The target is the bacterial endoribonuclease YbeY.

Target sequence: MAISIQNRKNKPRIATAKAKKIAQTICAALDSTDSDLSVVLADDATIHTLNLKWRGKDKETDVLSFSQREGDAFPAPSQAPMLGDVVISMDTAQRQAQKIGHSLEDEVARLLVHGVLHLLGHDHVQGGAQSRKMKAEEARILEILKRSAV

Starting minibinder sequence: MRLFRVRGIVKDKNGKVIERFVLLLIFDTDDDISEEEIKREAAKNMGVKDVERLHIITIEERNKLQ

Here is the predicted structure of the unmutated complex.
Amino acid sequence: MAISIQNRKNKPRIATAKAKKIAQTICAALDSTDSDLSVVLADDATIHTLNLKWRGKDKETDVLSFSQREGDAFPAPSQAPMLGDVVISMDTAQRQAQKIGHSLEDEVARLLVHGVLHLLGHDHVQGGAQSRKMKAEEARILEILKRSAV
Amino acid sequence: MRLFRVRGIVKDKNGKVIERFVLLLIFDTDDDISEEEIKREAAKNMGVKDVERLHIITIEERNKLQ
Repeated sequence: MAISIQNRKNKPRIATAKAKKIAQTICAALDSTDSDLSVVLADDATIHTLNLKWRGKDKETDVLSFSQREGDAFPAPSQAPMLGDVVISMDTAQRQAQKIGHSLEDEVARLLVHGVLHLLGHDHVQGGAQSRKMKAEEARILEILKRSAV
Repeated sequence: MRLFRVRGIVKDKNGKVIERFVLLLIFDTDDDISEEEIKREAAKNMGVKDVERLHIITIEERNKLQ
């Protein structure tokens, strides 16, 4: 499994090694240790442009996921499996962390859990049983992260 | 803005593979982007000073909605 962190923000910032450990813990908790994950810690401007140009949504967002199946040019199955990419706005994460009253690291972890669950096919937007399952998994994984002191 | 998913490896000075990577590379331009530019950006993100240690296996551009 390869987990790559692109830490594009100097302010606000978390340590690249910390972000990688958080992602590793999330993937282990989801039994997804055989697949690759890409994480981008970006700014509001970058994630807004991605949301607009690749999702058609002209609005800010805190986290954005690109699954393996988005795009027609993916390699044959002989490559290592890919979960996809998770993009987080560090600017929005900092504002949300301040509003909630927890650390930037806690907020990045929260957003990363959400993004990875979305890559695994969880979708709270459609509502019903799938939304309840996703929320339960988010709570379970966040508790694991708290207990492992990441 | 151009968006590429890039997979590759990093080798040490003896040619041994020391790391496998997957990156979503974001270029703030609509101009053509060469493989050499993609390789340099990947090396930067991996903290690799010597670009010859980084080897790209796949490059996949994500098409925009149009």

Every structure and binding outcome here comes from prediction rather than measurement.

## Step 1: R5Q and E60I

Binder R5 forms a salt bridge with target D85, hydrogen-bonds to the backbone of F66 and S67, and rests on M82. Binder E60 grazes target A73. What do R5Q and E60I do to affinity?

Prediction: They lower it, so the starting design remains the parent sequence.

Q5 hydrogen-bonds to target Q68 and D85, while I60 only brushes Q68. Losing the charge at position 5 may be the cost, although binder R62 picks up a salt bridge to D85.

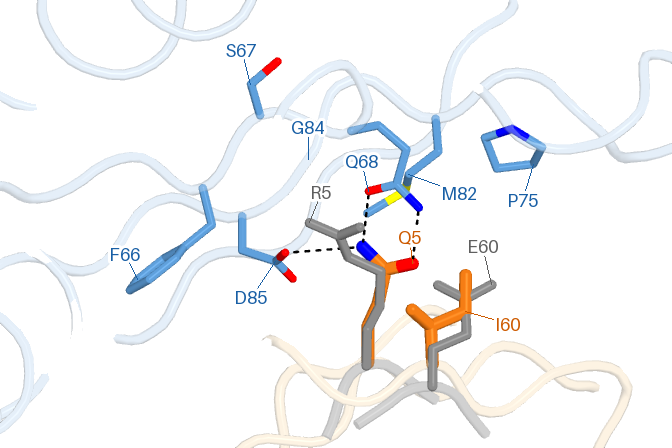
R5Q and E60I near target F66, S67, Q68 and D85, with old side chains gray, new ones orange and target residues blue. The close-ups each come from a single predicted structure, whose polar contacts are dashed; the discussion ignores those that don't recur across predictions.

## Step 2: R20K and N63F

Binder R20 touches target A2 and pairs with D36; binder N63 makes a backbone hydrogen bond to target W54. What consequence do R20K and N63F have for binding?

Prediction: Binding becomes weaker.

K20 loses the salt bridge. F63 lies against target W54, F66, E70 and G71, but binder positions 62 and 63 both lose their hydrogen bonds to W54. The bulky ring may unsettle this loop.

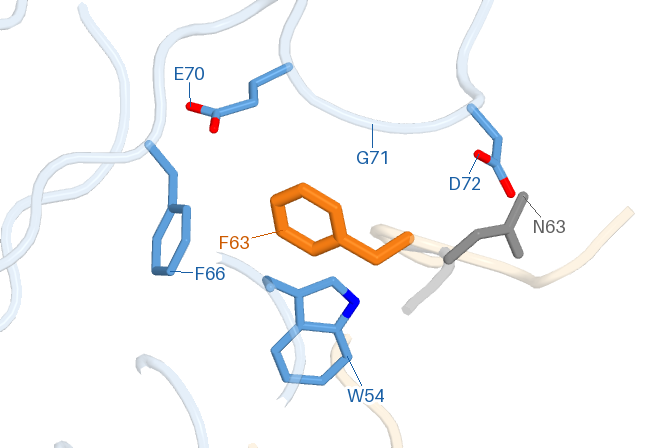
N63F beside target W54, F66, E70 and G71.

## Step 3: L3I and F21Y

Binder L3 nestles among target L50, W54 and F66, while binder F21 skims target A2 and S4. Is the L3I, F21Y variant expected to keep, gain or lose binding?

Prediction: It is likely to lose binding.

Y21 stays peripheral, and I3 retains only L50. Binder M1, R62 and N63 also lose contacts with target W54. Isoleucine branches close to the backbone, which probably suits this hydrophobic patch less well.

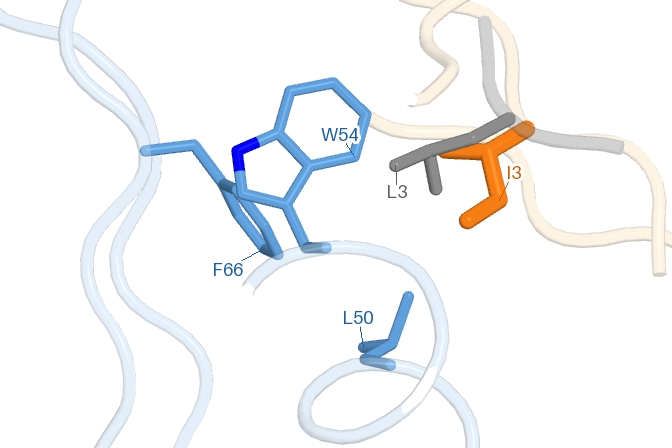
L3I with target L50, W54 and F66.

## Step 4: L3F and R7K

Binder L3 again starts against target L50, W54 and F66. Binder R7 pairs with target D36, hydrogen-bonds to the A80 backbone and touches M82. What is the binding outcome of L3F and R7K?

Prediction: A large reduction.

K7 gives up all three contacts. F3 trades target F66 for K53, and binder M1 loses L50 and W54. The ring may crowd the patch, though its effect cannot be separated from the lysine's.

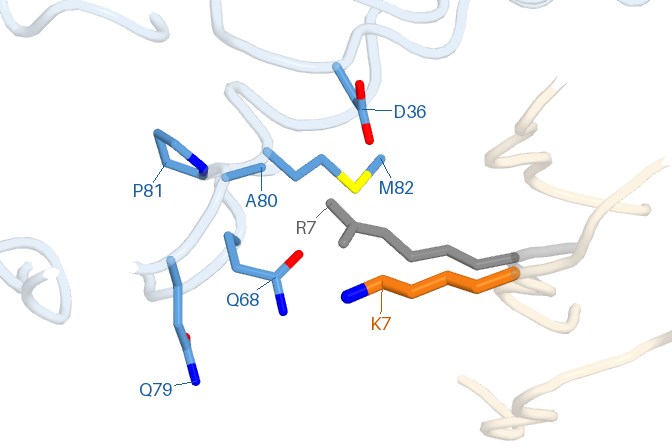
R7K near target D36, Q68, A80 and M82.

## Step 5: R20V and L65M

Binder R20 meets target A2 and D36. Binder L65 leans on target W54 and R55 and shares a backbone hydrogen bond with K53. What do R20V and L65M do to affinity?

Prediction: They lower it.

V20 loses the salt bridge and scarcely reaches A2, while M65 keeps leucine's contacts. Either the lost bridge or methionine's greater flexibility could contribute.

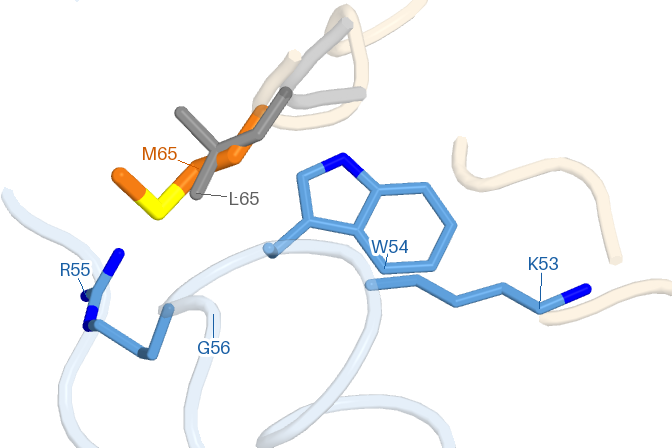
L65M beside target K53, W54 and R55.

## Step 6: R5E and V22A

Binder R5 pairs with target D85. Binder V22 touches target D36 and M82 and makes a backbone hydrogen bond to S4. How does binding respond to R5E and V22A?

Prediction: It becomes much weaker.

E5 puts a negative charge beside D85, A22 no longer reaches D36, and the binder shifts position. Charge repulsion is a likely contributor.

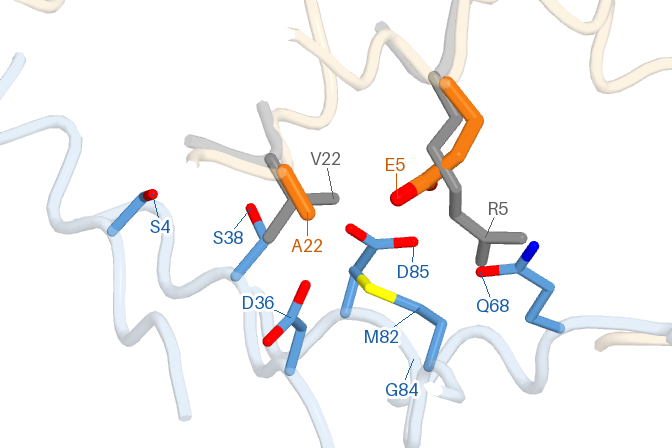
R5E and V22A near target S4, D36, M82 and D85.

## Step 7: N63P and K64P

Binder N63 has a backbone hydrogen bond to target W54. Binder K64 rests on target K53 and W54, its charge close to that of K53. Should N63P and K64P keep, gain or lose binding?

Prediction: A gain is likely, and both substitutions enter the parent sequence.

The prolines preserve the hydrogen bond and the packing. They plausibly stiffen the loop in a useful shape, and replacing K64 removes a likely repulsion.

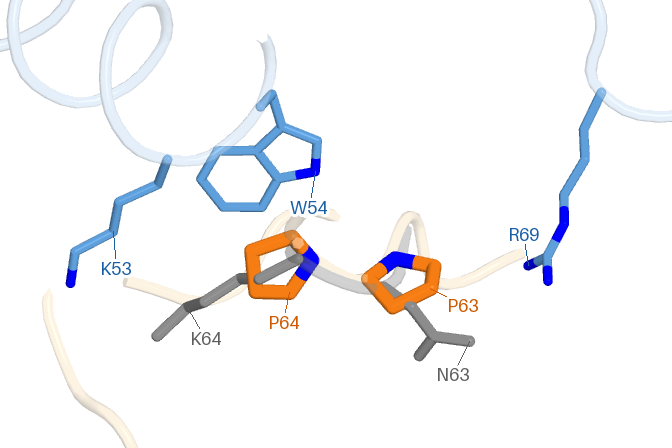
K64P and N63P beside target K53 and W54.

## Step 8: M1Y and L24H

Binder M1 lies against target T49, L50 and W54. Binder L24 makes backbone hydrogen bonds to target Q6 and S38 and touches F66 and D85. What is the outcome of M1Y and L24H?

Prediction: A large reduction in binding.

The binder can no longer be placed reliably, so its new contacts are unknown. Either ring may fit poorly where a flexible, nonpolar side chain sat.

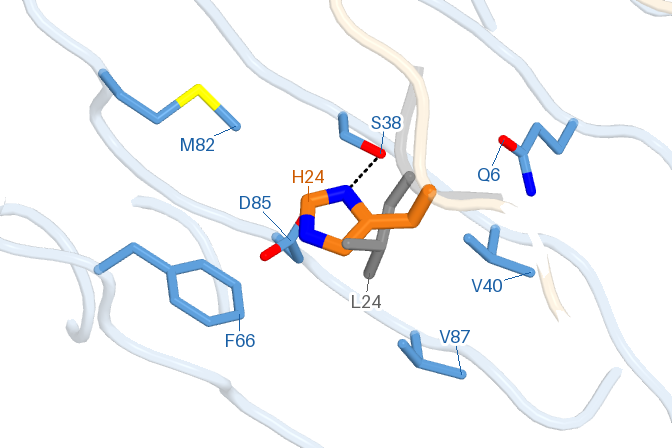
L24H among target Q6, S38, F66 and D85.

## Step 9: R20Q and I57M

Binder R20 pairs with target D36, and binder I57 just reaches target Q79. What do R20Q and I57M do to affinity?

Prediction: Nothing meaningful; affinity holds steady and the parent sequence stays.

Q20 only grazes target A2, and M57 finds no lasting partner. The R20 salt bridge appears dispensable here, so its loss alone is a doubtful explanation for steps 2 and 5.

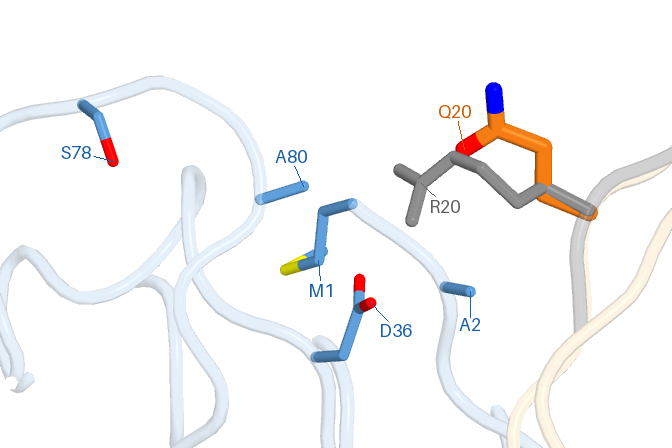
R20Q near target A2 and D36.

## Step 10: P64Y and L65T

Binder P64 sits against target K53 and W54. Binder L65 hydrogen-bonds to K53 and covers W54 and R55. What consequence do P64Y and L65T have?

Prediction: Binding becomes much weaker.

Y64 keeps proline's partners. T65 adds a hydrogen bond to the K53 backbone but loses the packing on W54 and R55. A looser loop and less nonpolar contact could both matter.

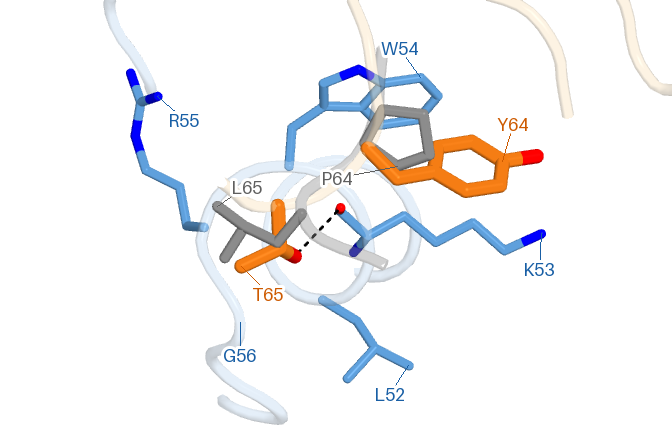
L65T and P64Y beside target K53, W54 and R55.

## Step 11: L24Y and L65V

Binder L24 joins the target's strands at Q6 and S38 and touches F66 and D85; binder L65 meets target K53, W54 and R55. Would L24Y and L65V keep, gain or lose binding?

Prediction: They are likely to lose a great deal.

No dependable binding arrangement emerges. As in step 8, position 24 receives a polar ring, which hints at limited room there, although neither step isolates it.

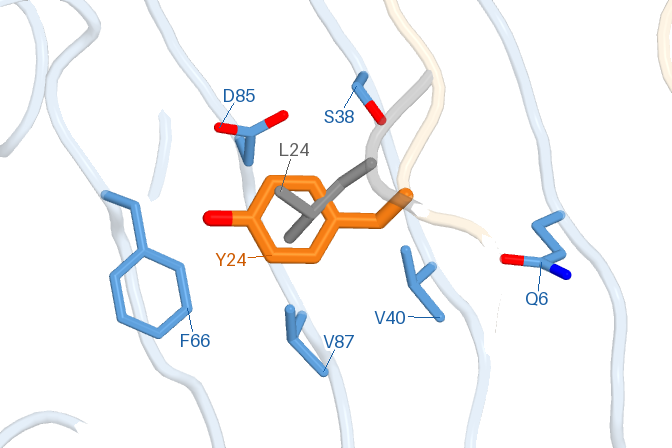
L24Y among target Q6, S38, F66 and D85.

## Step 12: L3M and P64F

Binder L3 touches target L50, W54 and F66, and binder P64 touches target K53 and W54. What is the binding outcome of L3M and P64F?

Prediction: A large reduction.

Both new residues keep these partners, so their contacts explain little. Binder M1 does lose target W54, and giving up P64 may again loosen the loop.

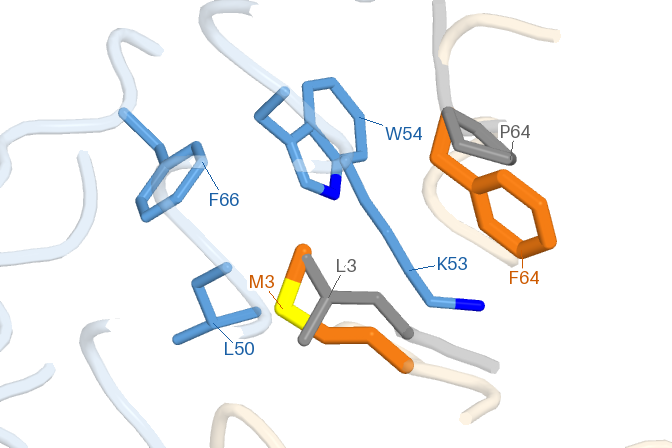
L3M and P64F around target L50, K53, W54 and F66.

## Step 13: N45I and E60Q

Binder N45, on the helix, touches target Q6, while binder E60 has no stable partner. What do N45I and E60Q do to affinity?

Prediction: They raise it, and both are carried forward.

I45 stays against Q6, and Q60 settles on target G71 and D72. Binder L24 gains target V40, and R62 packs against F66 and E70. Removing a negative charge may ease the approach to this acidic target loop, though I45 could also contribute.

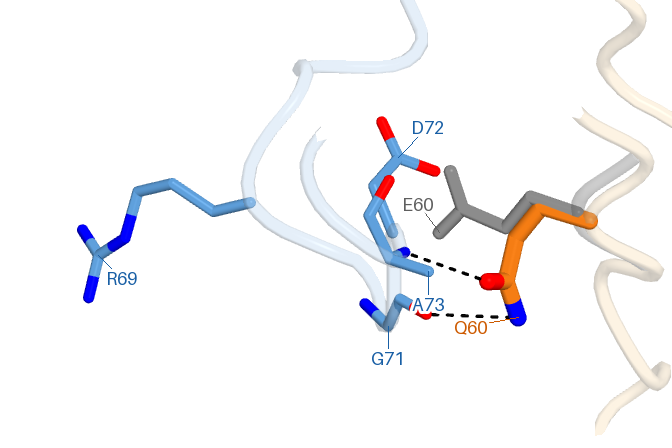
E60Q beside target G71 and D72.

## Step 14: V22P and R62L

Binder V22 hydrogen-bonds to target S4 and touches D36, L37, S38 and M82. Binder R62 hydrogen-bonds to target W54, rests on F66 and E70, and forms a salt bridge with E70. What follows from V22P and R62L?

Prediction: Binding becomes stronger, and both join the parent sequence.

P22 keeps its backbone hydrogen bond, adding packing with A2 and S4 while losing L37. L62 retains everything but the salt bridge. Proline may steady the strand, and leucine may better suit the aromatic F66.

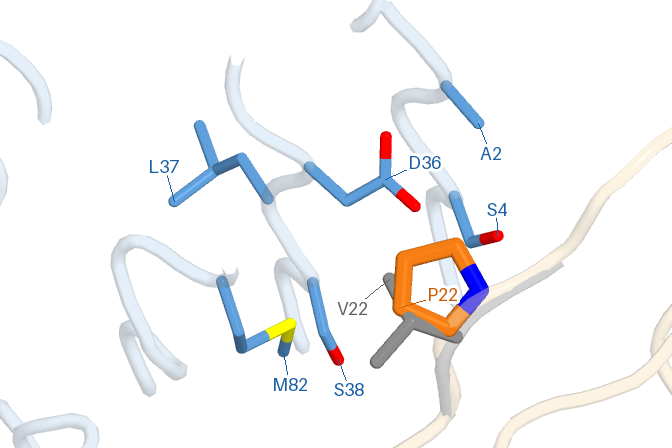
V22P among target A2, S4, D36, S38 and M82.

## Step 15: L23F and L65S

Binder L23 lightly brushes target S4, S38 and D85, while binder L65 covers target W54 and R55. Is the L23F, L65S variant expected to keep, gain or lose binding?

Prediction: It is likely to lose binding.

F23 rests on S4. S65 keeps its bond to target K53 and adds one to the W54 backbone, but loses R55. As with threonine, an extra hydrogen bond may not repay lost packing.

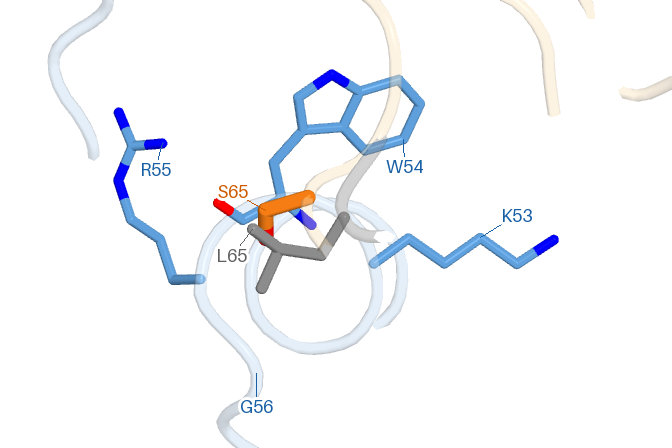
L65S beside target K53, W54 and R55.

## Step 16: R7V and Q60M

Binder R7 pairs with target D36, bonds to the A80 backbone and touches Q79 and M82. Binder Q60 rests on target G71. What is the binding outcome of R7V and Q60M?

Prediction: No meaningful shift, and neither is kept.

V7 has no lasting contact, and M60 only skims target E70 and G71. R7 seems less important than its contacts suggest, which points tentatively to L3F in step 4.

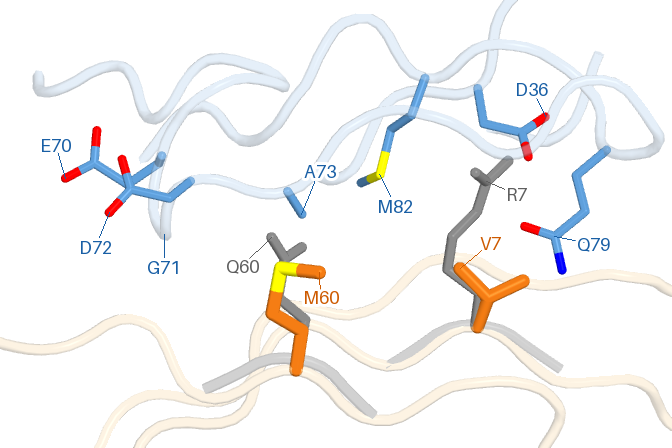
Q60M and R7V near target D36, G71, Q79 and M82.

## Step 17: E19A and L23V

Binder E19 grazes target K20, and binder L23 grazes target S4, S38 and D85. What do E19A and L23V do to affinity?

Prediction: Affinity holds steady, so the parent sequence stays.

A19 loses touch with the target, and V23 remains marginal. Both positions probably contribute little directly.

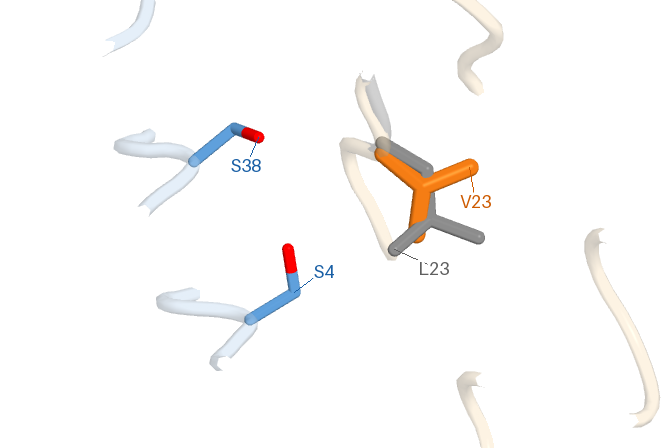
L23V near target S4 and S38.

## What the predictions favor

The best design is the one from step 14, carrying V22P, N45I, E60Q, R62L, N63P and K64P. Its modelled interface is confident, and it is predicted to bind far better than the start.

Final sequence: MRLFRVRGIVKDKNGKVIERFPLLLIFDTDDDISEEEIKREAAKIMGVKDVERLHIITIQELPPLQ

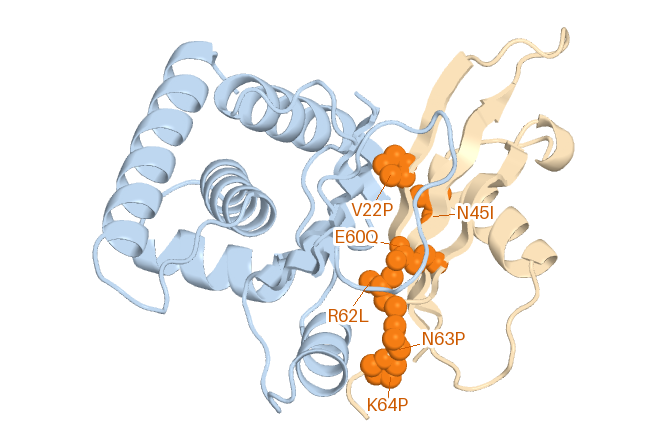
The final complex, with the target pale blue, the binder pale orange and side chains that differ from the start as orange spheres.

Because substitutions came in pairs, single-position preferences are inferences. The predictions favor nonpolar cover around target L50, W54 and F66, supplied by binder M1, L3, L62 and L65, with prolines at 63 and 64 shaping the loop. Along the target's strands, they favor P22 and L24, whose backbones bond to target S4, Q6 and S38, and a positive R5 facing target D85. Isoleucine at 45 and an uncharged residue at 60 also appear suitable, while the salt bridges from binder R7 and R20 to target D36 look optional.

The predictions disfavor a negative charge at binder position 5, polar rings at 24 and aromatic replacements for P64. Every variant that replaces L3 or L65 is also predicted to bind less well, even when the replacement is another nonpolar residue.